# Designing a nanobody against a PadR family regulator

The target is a PadR family transcriptional regulator from Knoellia sinensis.

Target sequence: MREDRQSQWLKGVLDLAVLAALSREESAYGYTLMASLGEFGFEGIKGGTIYPLLGRLEDEGLVKSEWVTGDAGPPRKYFWLTAAGRAELDAGRDGWRTFSQSMTTALEG

Starting nanobody, numbered sequentially along the chain: QVQLVESGGGLVQVGGSLRLSCVVSGSISSKYAIGWYRQAPGKRREMVADIDPGGIRYYAGSVKGRFTISRDNAKKTSYLQMNNVKPEDTGVYYCRLFSSPVYWGQGTQVTVSS

A model of the two together, with the target as the first chain:
């Protein structure tokens, strides 16, 4: 049984979608990012997927994070885009426009 | 169809106090966290405080000990009590509902003057 087509496509672009979500939220943690991705139509993305991705983006210098403490319970980590992250989002947006135009041309003939 | 309306902004002297309110209307569940953010000219909109449905409060380091967030679920309202305000507290304050989709208020201006 073959994996759903939309799920396969999402695997290739999720980092770009996360950068886009961060650009709209100003700062966020995994729960709110998952909510934003759902707003884009990308449902069912779990913490086990989103947090490792955020870690990679931070290691690459595209996002930063900060711990905030609560009056009870565990601390939370908030993320936001760096200047490099905004540049990567802009480049990714341009690349997507080119890619999607090529694909649309092929499908419409 | 959720609306958030902030109020209580205005001019306040350094060291003074101000209380902001955010009324949430429409169909809403008290199961969502509510947060306050602020934006000064030339800066990113930054988290100030949030309060989860269980009442646990989180604060940015720059306001901890000076600001208090609270919520009254019966009135569908969140409050941000701002004490001992400083010039760097100047900005537009927005409330936010941590739902899907995310909802923001229009913002209320706070200006701290000497």
């Amino acid at each position: 049984m073959r994996e759903d087509r939309q799920s396969q496509w999402l695997k290739g672009v999720l980092d770009l979608a996360v950068l886009a979500a961060l650009s709209r939220e100003e700062s966020a943690y995994g729960y709110t990012l998952m909510a934003s991705l759902g707003e884009f139509g990308f449902e069912g993305i779990k913490g086990g997927t989103i947090y490792p991705l955020l870690g990679r983006l931070e290691d690459e210098g595209l996002v930063k994070s900060e711990w905030v403490t609560g009056d009870a319970g565990p601390p939370r980590k908030y993320f936001w885009l760096t200047a490099a992250g905004r540049a990567e989002l802009d480049a990714g947006r341009d690349g997507w426009r080119t890619f999607s135009q090529s694909m649309t041309t092929a499908l419409e003939g | 169809q959720v609306q958030l309306v902030e109020s209580g902004g205005g001019l306040v002297q350094v060291g003074g106090s101000l209380r902001l309110s955010c009324v949430v209307s429409g169909s809403i569940s008290s199961k969502y966290a509510i947060g306050w953010y602020r934006q000064a000219p030339g800066k990113r909109r930054e988290m100030v405080a949030d309060i989860d449905p269980g009442g646990i409060r989180y604060y940015a380091g720059s306001v901890k000990g000076r600001f208090t967030i609270s919520r009254d679920n019966a009135k569908k309202t969140s409050y941000l009590q701002m004490n001992n305000v400083k010039p760097e507290d100047t900005g537009v304050y927005y409330c936010r509902l941590f739902s899907s989709p995310v909802y923001w208020g229009q913002g209320t201006q706070v200006t701290v003057s000497s």

All structures and outcomes described here are computed predictions, and none has been measured in an experiment.

## The CDR loops of the starting binder

For S100D, the first trial, the model expects binding to fall. The edit replaces a small, neutral side chain in the binder's CDR3 with a negatively charged one. Neither the starting design nor this variant can be placed reliably on the target, so no particular contact explains the loss. The starting design remains the parent sequence, meaning the best design so far and the one on which the next trial is built.

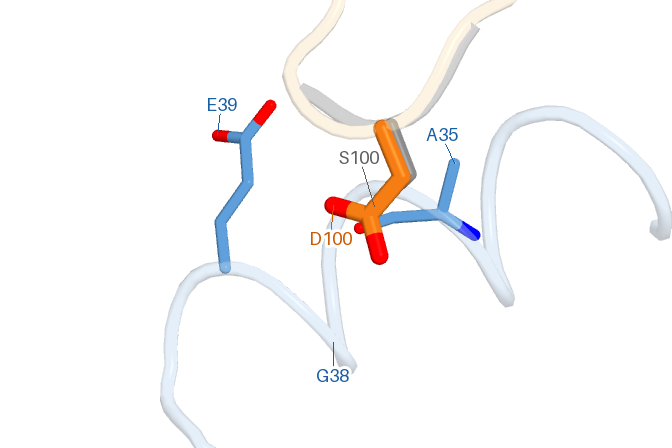
Binder edit S100D, with the old side chain in gray, the new one in orange and target residues A35, G38 and E39 in blue. Dashes in these pictures mark polar contacts in a single prediction; some don't hold up in repeat predictions, and the text doesn't count them.

The second trial, D50Y + I56Y + Y59F + F98Y in the binder, is predicted to weaken binding to the target. In CDR2, tyrosines replace an acid and a branched aliphatic residue, while position 59 loses its hydroxyl. In CDR3, position 98 gains one. The binding geometry is still uncertain, and the loss cannot be assigned to any single edit.

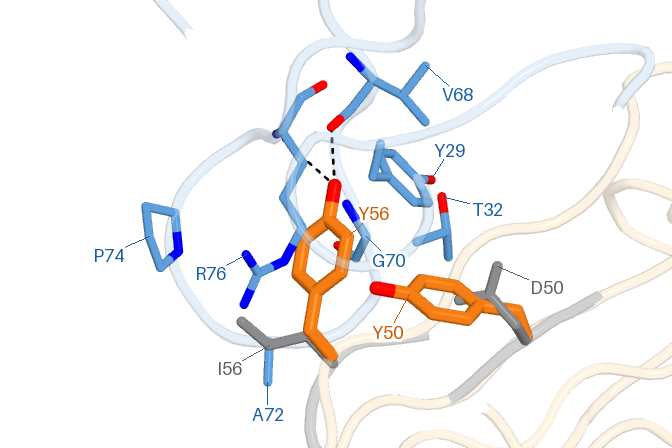
I56Y and D50Y near target Y29, V68, P74 and R76, with the old binder laid onto the new pose.

D50E is predicted to leave binding unchanged. Glutamate keeps the negative charge at this CDR2 position and extends it by one methylene group. The extra length appears to be tolerated, although its surroundings cannot be defined, and the parent sequence keeps D50.

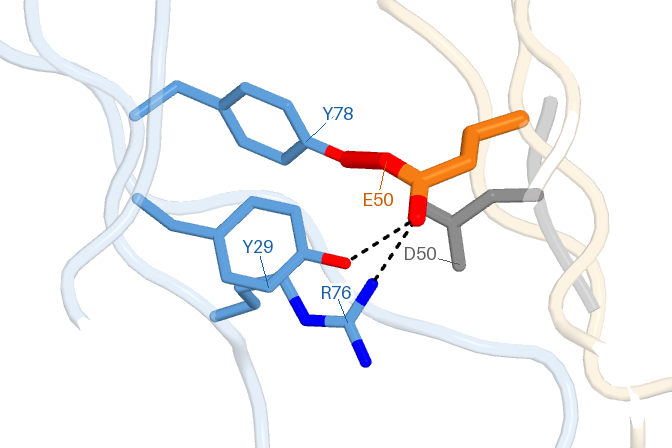
D50E with target Y29, R76 and Y78.

After R57E, the binder is expected to hold the target about as tightly as the parent sequence does. Reversing a charge is a drastic chemical change, so the neutral result suggests that the starting design depends little on this CDR2 side chain. No dependable contacts are available to check that reading, and the edit is not retained.

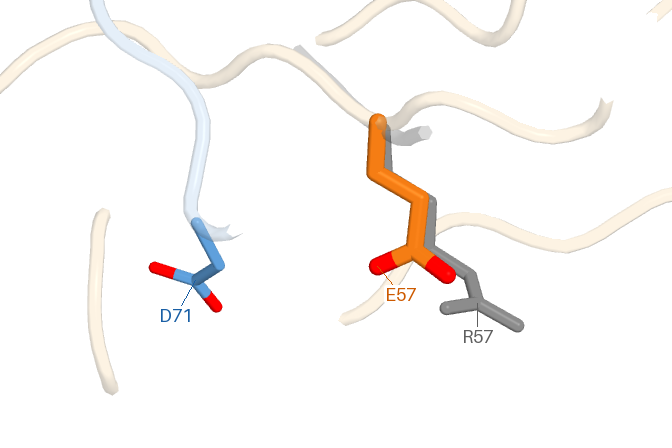
R57E with target D71.

For G54D + F98E + S100K + P101G, the model expects binding to drop. These edits introduce charges into CDR2 and CDR3, remove an aromatic ring and exchange a rigid proline for a flexible glycine. Lost hydrophobic surface or a looser CDR3 could be responsible, but the complex is too poorly defined to tell.

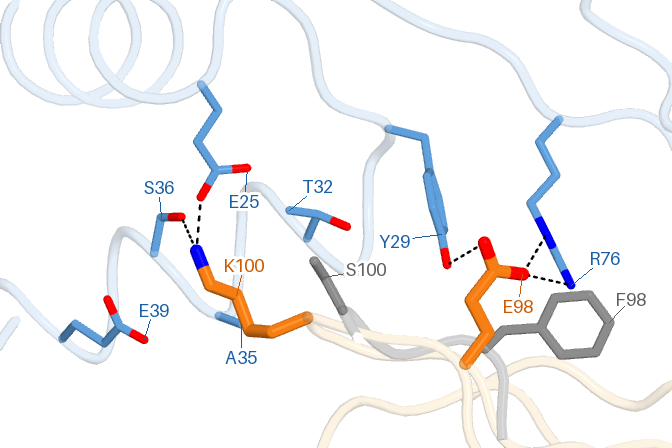
F98E and S100K near target E25, T32, A35, S36 and E39, with the old binder laid onto the new pose.

Introducing D52E + I56L + Y58Q + V102S into the binder weakens predicted binding. The first two edits are conservative, whereas the others replace an aromatic residue in CDR2 and an aliphatic one in CDR3 with polar side chains. Such replacements generally offer less nonpolar surface to bury, though no reliable structure shows whether that is the cause here.

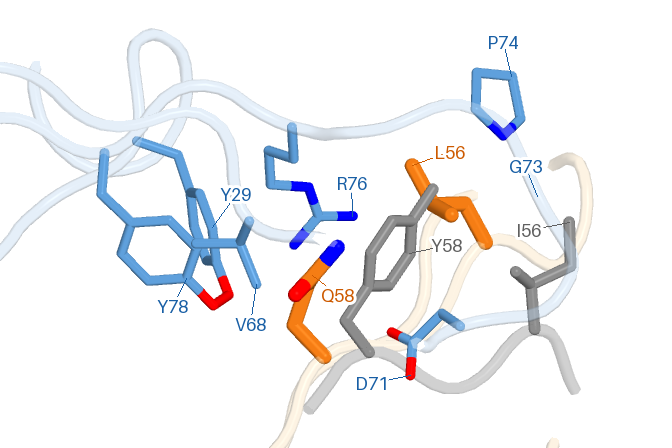
Y58Q and I56L with target V68, D71, P74 and R76.

Y32R + D50E + R57Y + Y58F lowers the computed affinity. This set puts an arginine into CDR1, removes one from CDR2 and takes the hydroxyl off position 58. Because D50E is neutral alone, the loss probably comes from the other edits or from the combination. The binder's placement remains unresolved.

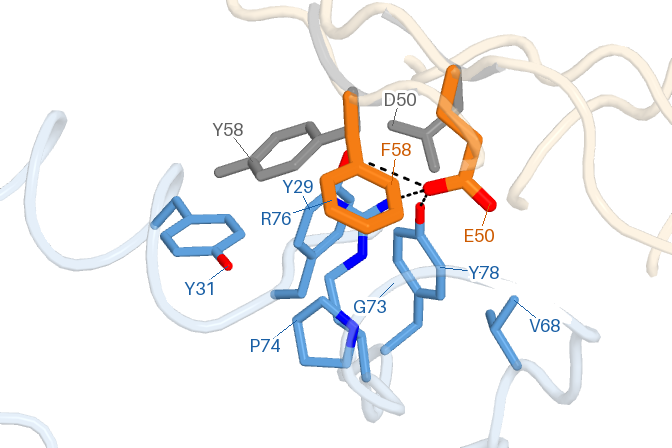
Y58F and D50E near target Y29, V68, R76 and Y78, with the old binder laid onto the new pose.

After R96W, the binder is expected to hold the target more loosely than the parent sequence does. A flexible, positively charged hydrogen-bond donor at the base of CDR3 gives way to a bulky, neutral ring. The result may reflect a need for charge or a lack of room, and the uncertain geometry leaves both open. The parent sequence is still the starting design.

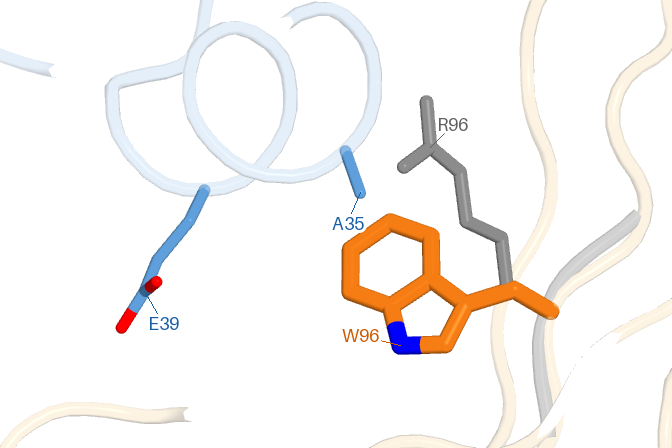
R96W near target A35 and E39, with the old binder laid onto the new pose.

## CDR3 and the target surface from R24 to E39

For S100F, the model expects binding to rise. The binder now adopts a well-defined position, with F100 resting against target S36 and E39 on a helix. A phenyl ring offers a broad surface for contact without adding charge. The nearby target E39 also suggests, in hindsight, that the aspartate tried at position 100 may be repelled. S100F is carried forward into the parent sequence.

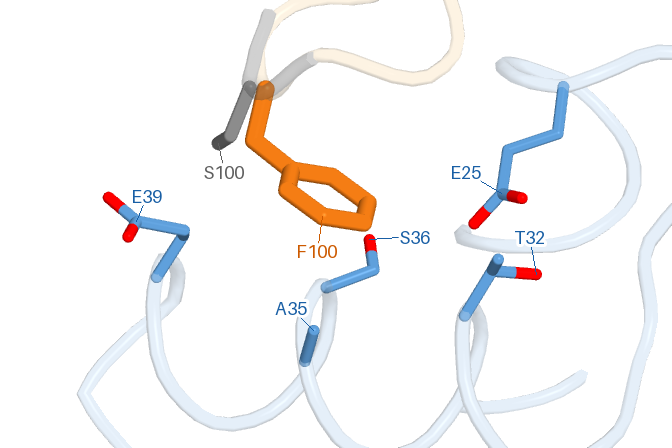
S100F near target T32, A35, S36 and E39, with the old binder laid onto the new pose.

The next trial, A33Y + G54D + R96K + V102L in the binder, is predicted to strengthen binding greatly. In CDR1, A33 has no persistent contact, whereas the larger Y33 reaches target Y29. In CDR3, V102 lies against target E25, and the longer L102 covers R24 as well. K96 preserves the hydrogen bonds that R96 makes to the backbone of target E25 and S27, although the arginine's salt bridge to E25 is absent from this structure. Position 54 makes no lasting contact either before or after.

The interface also shifts away from the edits. Binder P53 meets target Y31, and framework R44 gains a hydrogen bond to target S27. Binder Y37 trades its hydrogen bond to S27 for simple packing and leaves target Y78, while binder D50 loses a hydrogen bond to target Y29. The added surface at positions 33 and 102 is a plausible source of the gain, but no variant isolates it. All four edits enter the parent sequence.

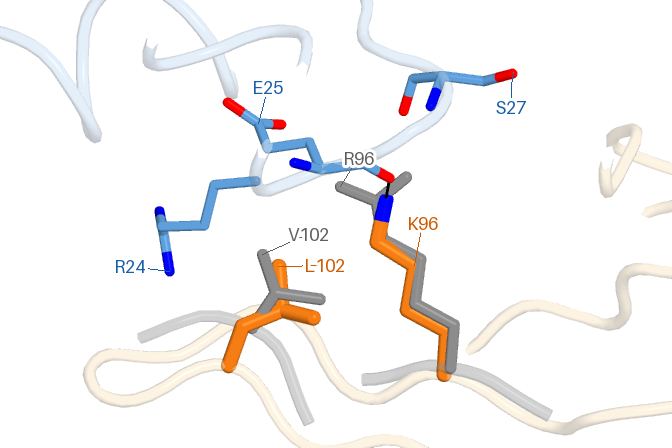
R96K and V102L with target R24, E25 and S27.

L102N sharply weakens predicted binding. In the parent sequence, L102 lies against target R24 and E25, whereas the asparagine variant has no dependable position on the target. The two side chains are similar in size, which points to polarity as the problem. Arginine and glutamate carry their charges on hydrocarbon stems, and leucine probably suits those stems better than an amide does.

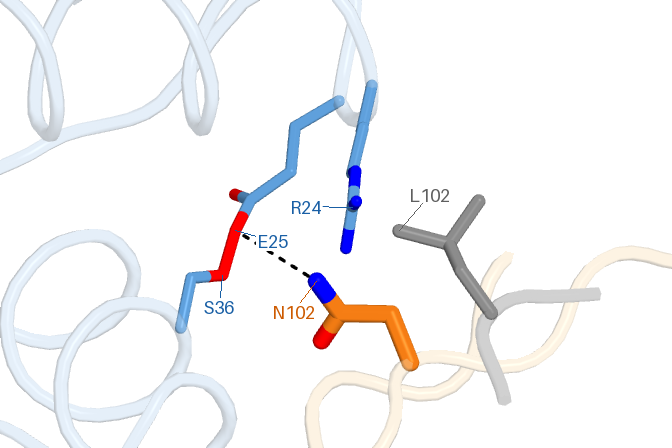
L102N with target R24, E25 and S36.

## CDR2 and the target segment from V68 to Y78

After Y58E, the binder is expected to hold the target far more loosely than the parent sequence does. Binder Y58 spreads across target V68, T69, G70 and R76, and with glutamate in its place the model no longer settles on a binding mode. An acid might seem a natural partner for R76, but it cannot supply the flat surface of a ring. This site appears to value aromatic packing above a complementary charge.

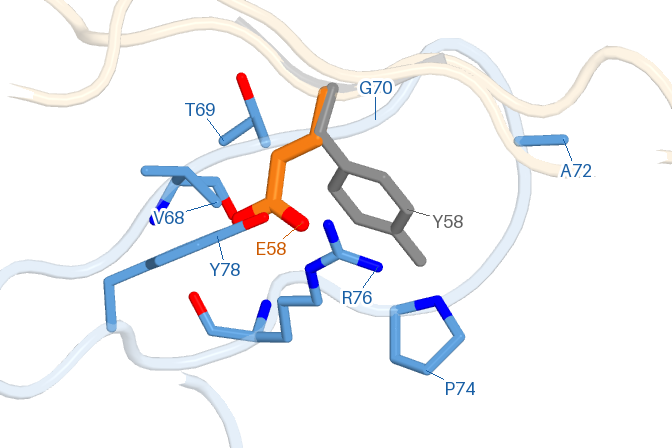
Y58E near target V68, T69, G70 and R76, with the variant laid onto the earlier design's pose.

For D50S + F98L + S99G + L102G, the model expects binding to fall steeply. In the parent sequence, D50 forms a salt bridge with target R76 and a hydrogen bond with target Y78. Binder F98 sits against target E25, T32 and A35, binder S99 grazes target R24, and L102 covers target R24 and E25. Every replacement is smaller, and the glycines may also loosen CDR3. The variant cannot be positioned reliably, and the share of each edit in the loss is unknown.

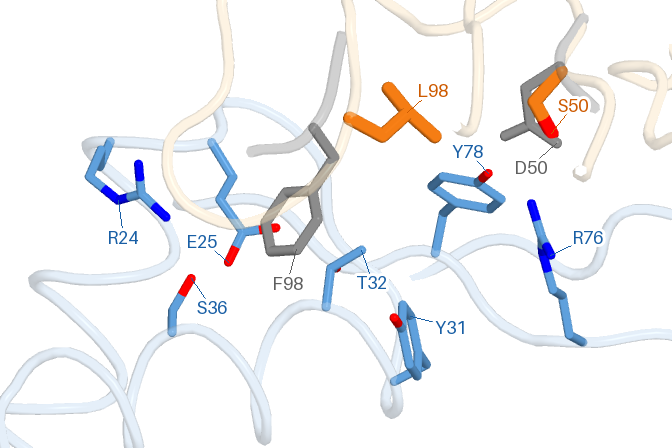
F98L and D50S near target E25, T32, R76 and Y78, with the variant laid onto the earlier design's pose.

Making I56K + Y58F + S99K + L102A in the binder greatly reduces modelled affinity. The lysines replace peripheral residues, since I56 only brushes target D71 and A72, and S99 only brushes target R24. The other edits trim more substantial contacts by removing the hydroxyl of Y58 and most of the side chain of L102. Again the binding geometry becomes uncertain. A cost from L102A would agree with the L102N result, but this trial cannot separate it from the rest.

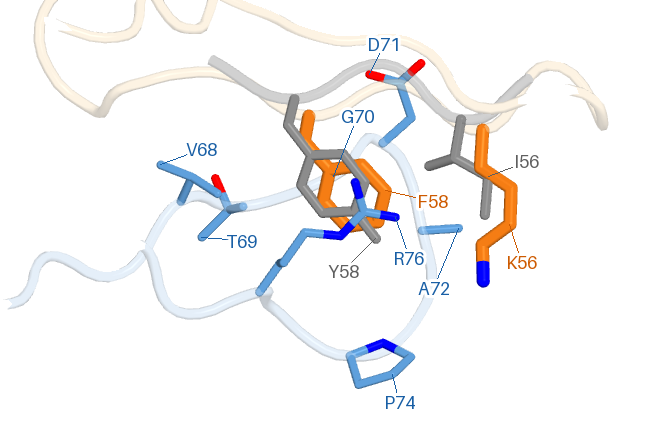
Y58F and I56K with target V68, T69, G70, D71, A72 and R76.

D52L is predicted to weaken binding. Binder D52 forms a salt bridge with target R76, whereas leucine nestles among target Y29, Y31 and R76. Nearby, binder D50 gains packing and a hydrogen bond with target Y29, and binder Y58 gains a hydrogen bond to R76. However, binder Y33 loses its contact with Y29, and framework Y37 and R44 lose their respective packing and hydrogen bond with target S27. The new contacts apparently fail to repay the lost charge pair and these rearrangements, and the parent sequence keeps D52.

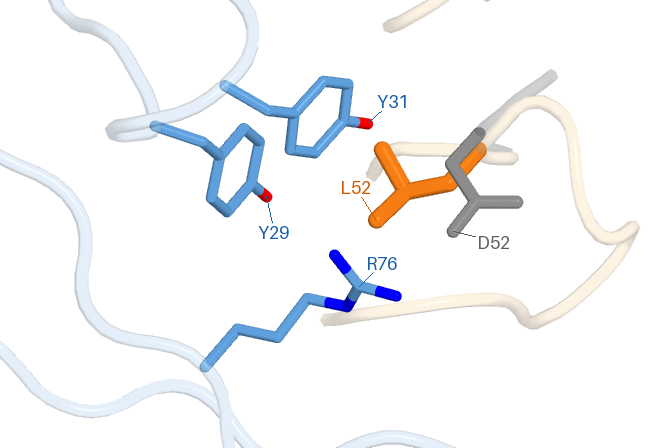
D52L with target Y29, Y31 and R76.

## CDR3 position 101

After P101K, the binder is expected to hold the target far more tightly than the parent sequence does. P101 has no persistent target contact, but K101 lies against target E39. A positive side chain suits this acidic neighbour, although the modelled contact is packing and no salt bridge is seen. Removing proline may also let the loop adjust: binder F100 leaves target E39, and binder F98 leaves target E25. Framework Y37 meanwhile gains contact with target E26. Charge, reach and backbone freedom could all contribute, and the edit is kept.

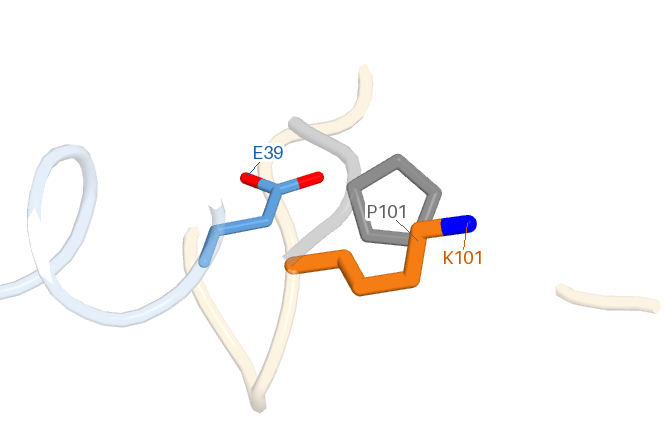
P101K near target E39, with the old binder laid onto the new pose.

## The assembled interface

The best design overall carries A33Y + G54D + R96K + S100F + P101K + V102L. It is predicted to bind far more strongly than the starting design, and its interface is modelled with confidence.

Final sequence: QVQLVESGGGLVQVGGSLRLSCVVSGSISSKYYIGWYRQAPGKRREMVADIDPDGIRYYAGSVKGRFTISRDNAKKTSYLQMNNVKPEDTGVYYCKLFSFKLYWGQGTQVTVSS

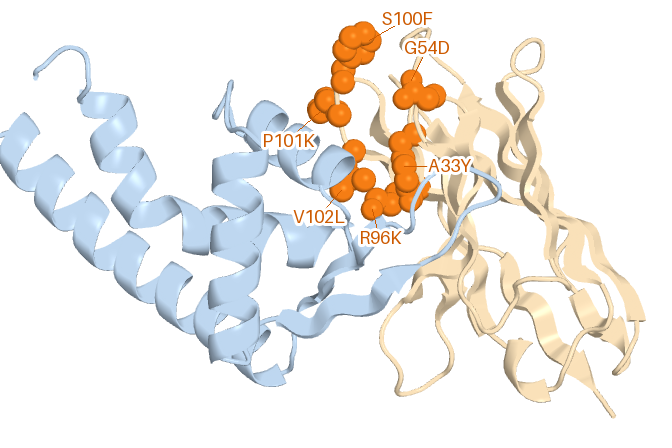
The whole final complex, with the target in pale blue, the binder in pale orange and the side chains that differ from the start as orange spheres.

Against the largely acidic target surface from R24 to E39, the predictions favor a CDR3 that combines positive charge with hydrophobic bulk. In the final complex, binder K96 forms a salt bridge with target E25 and hydrogen bonds to the backbone of E25 and S27, while K101 meets target E39. Binder L102 covers target R24 and E25, and F98 covers target T32, A35 and S36. From CDR1, Y33 adds a ring against target Y29 and T32. F100 improves predicted binding when introduced, yet it is not among the final contacts, so its continuing role is unclear.

Around target R76, the predictions favor acids at binder positions 50 and 52, both paired with that arginine, and a tyrosine at 58 spanning target V68 to G70 and R76. Binder R57 and Y59 make backbone hydrogen bonds with target D71 and T69 respectively, and R57 also forms a salt bridge with D71. The framework extends the interface, with Y37, R45 and W104 around target E26, M47 on target Y78 and R44 on target W80, although no trial tests these positions.

The predictions most clearly disfavor an acid in place of the ring at binder position 58 and a polar amide in place of the leucine at 102. They also disfavor leucine at 52, shrinking several contact residues together and, in the starting design, tryptophan at 96 or aspartate at 100. What they favor is an acidic pair facing target R76, lysines facing target E25 and E39, and aromatic or aliphatic side chains covering the surfaces beside those charges.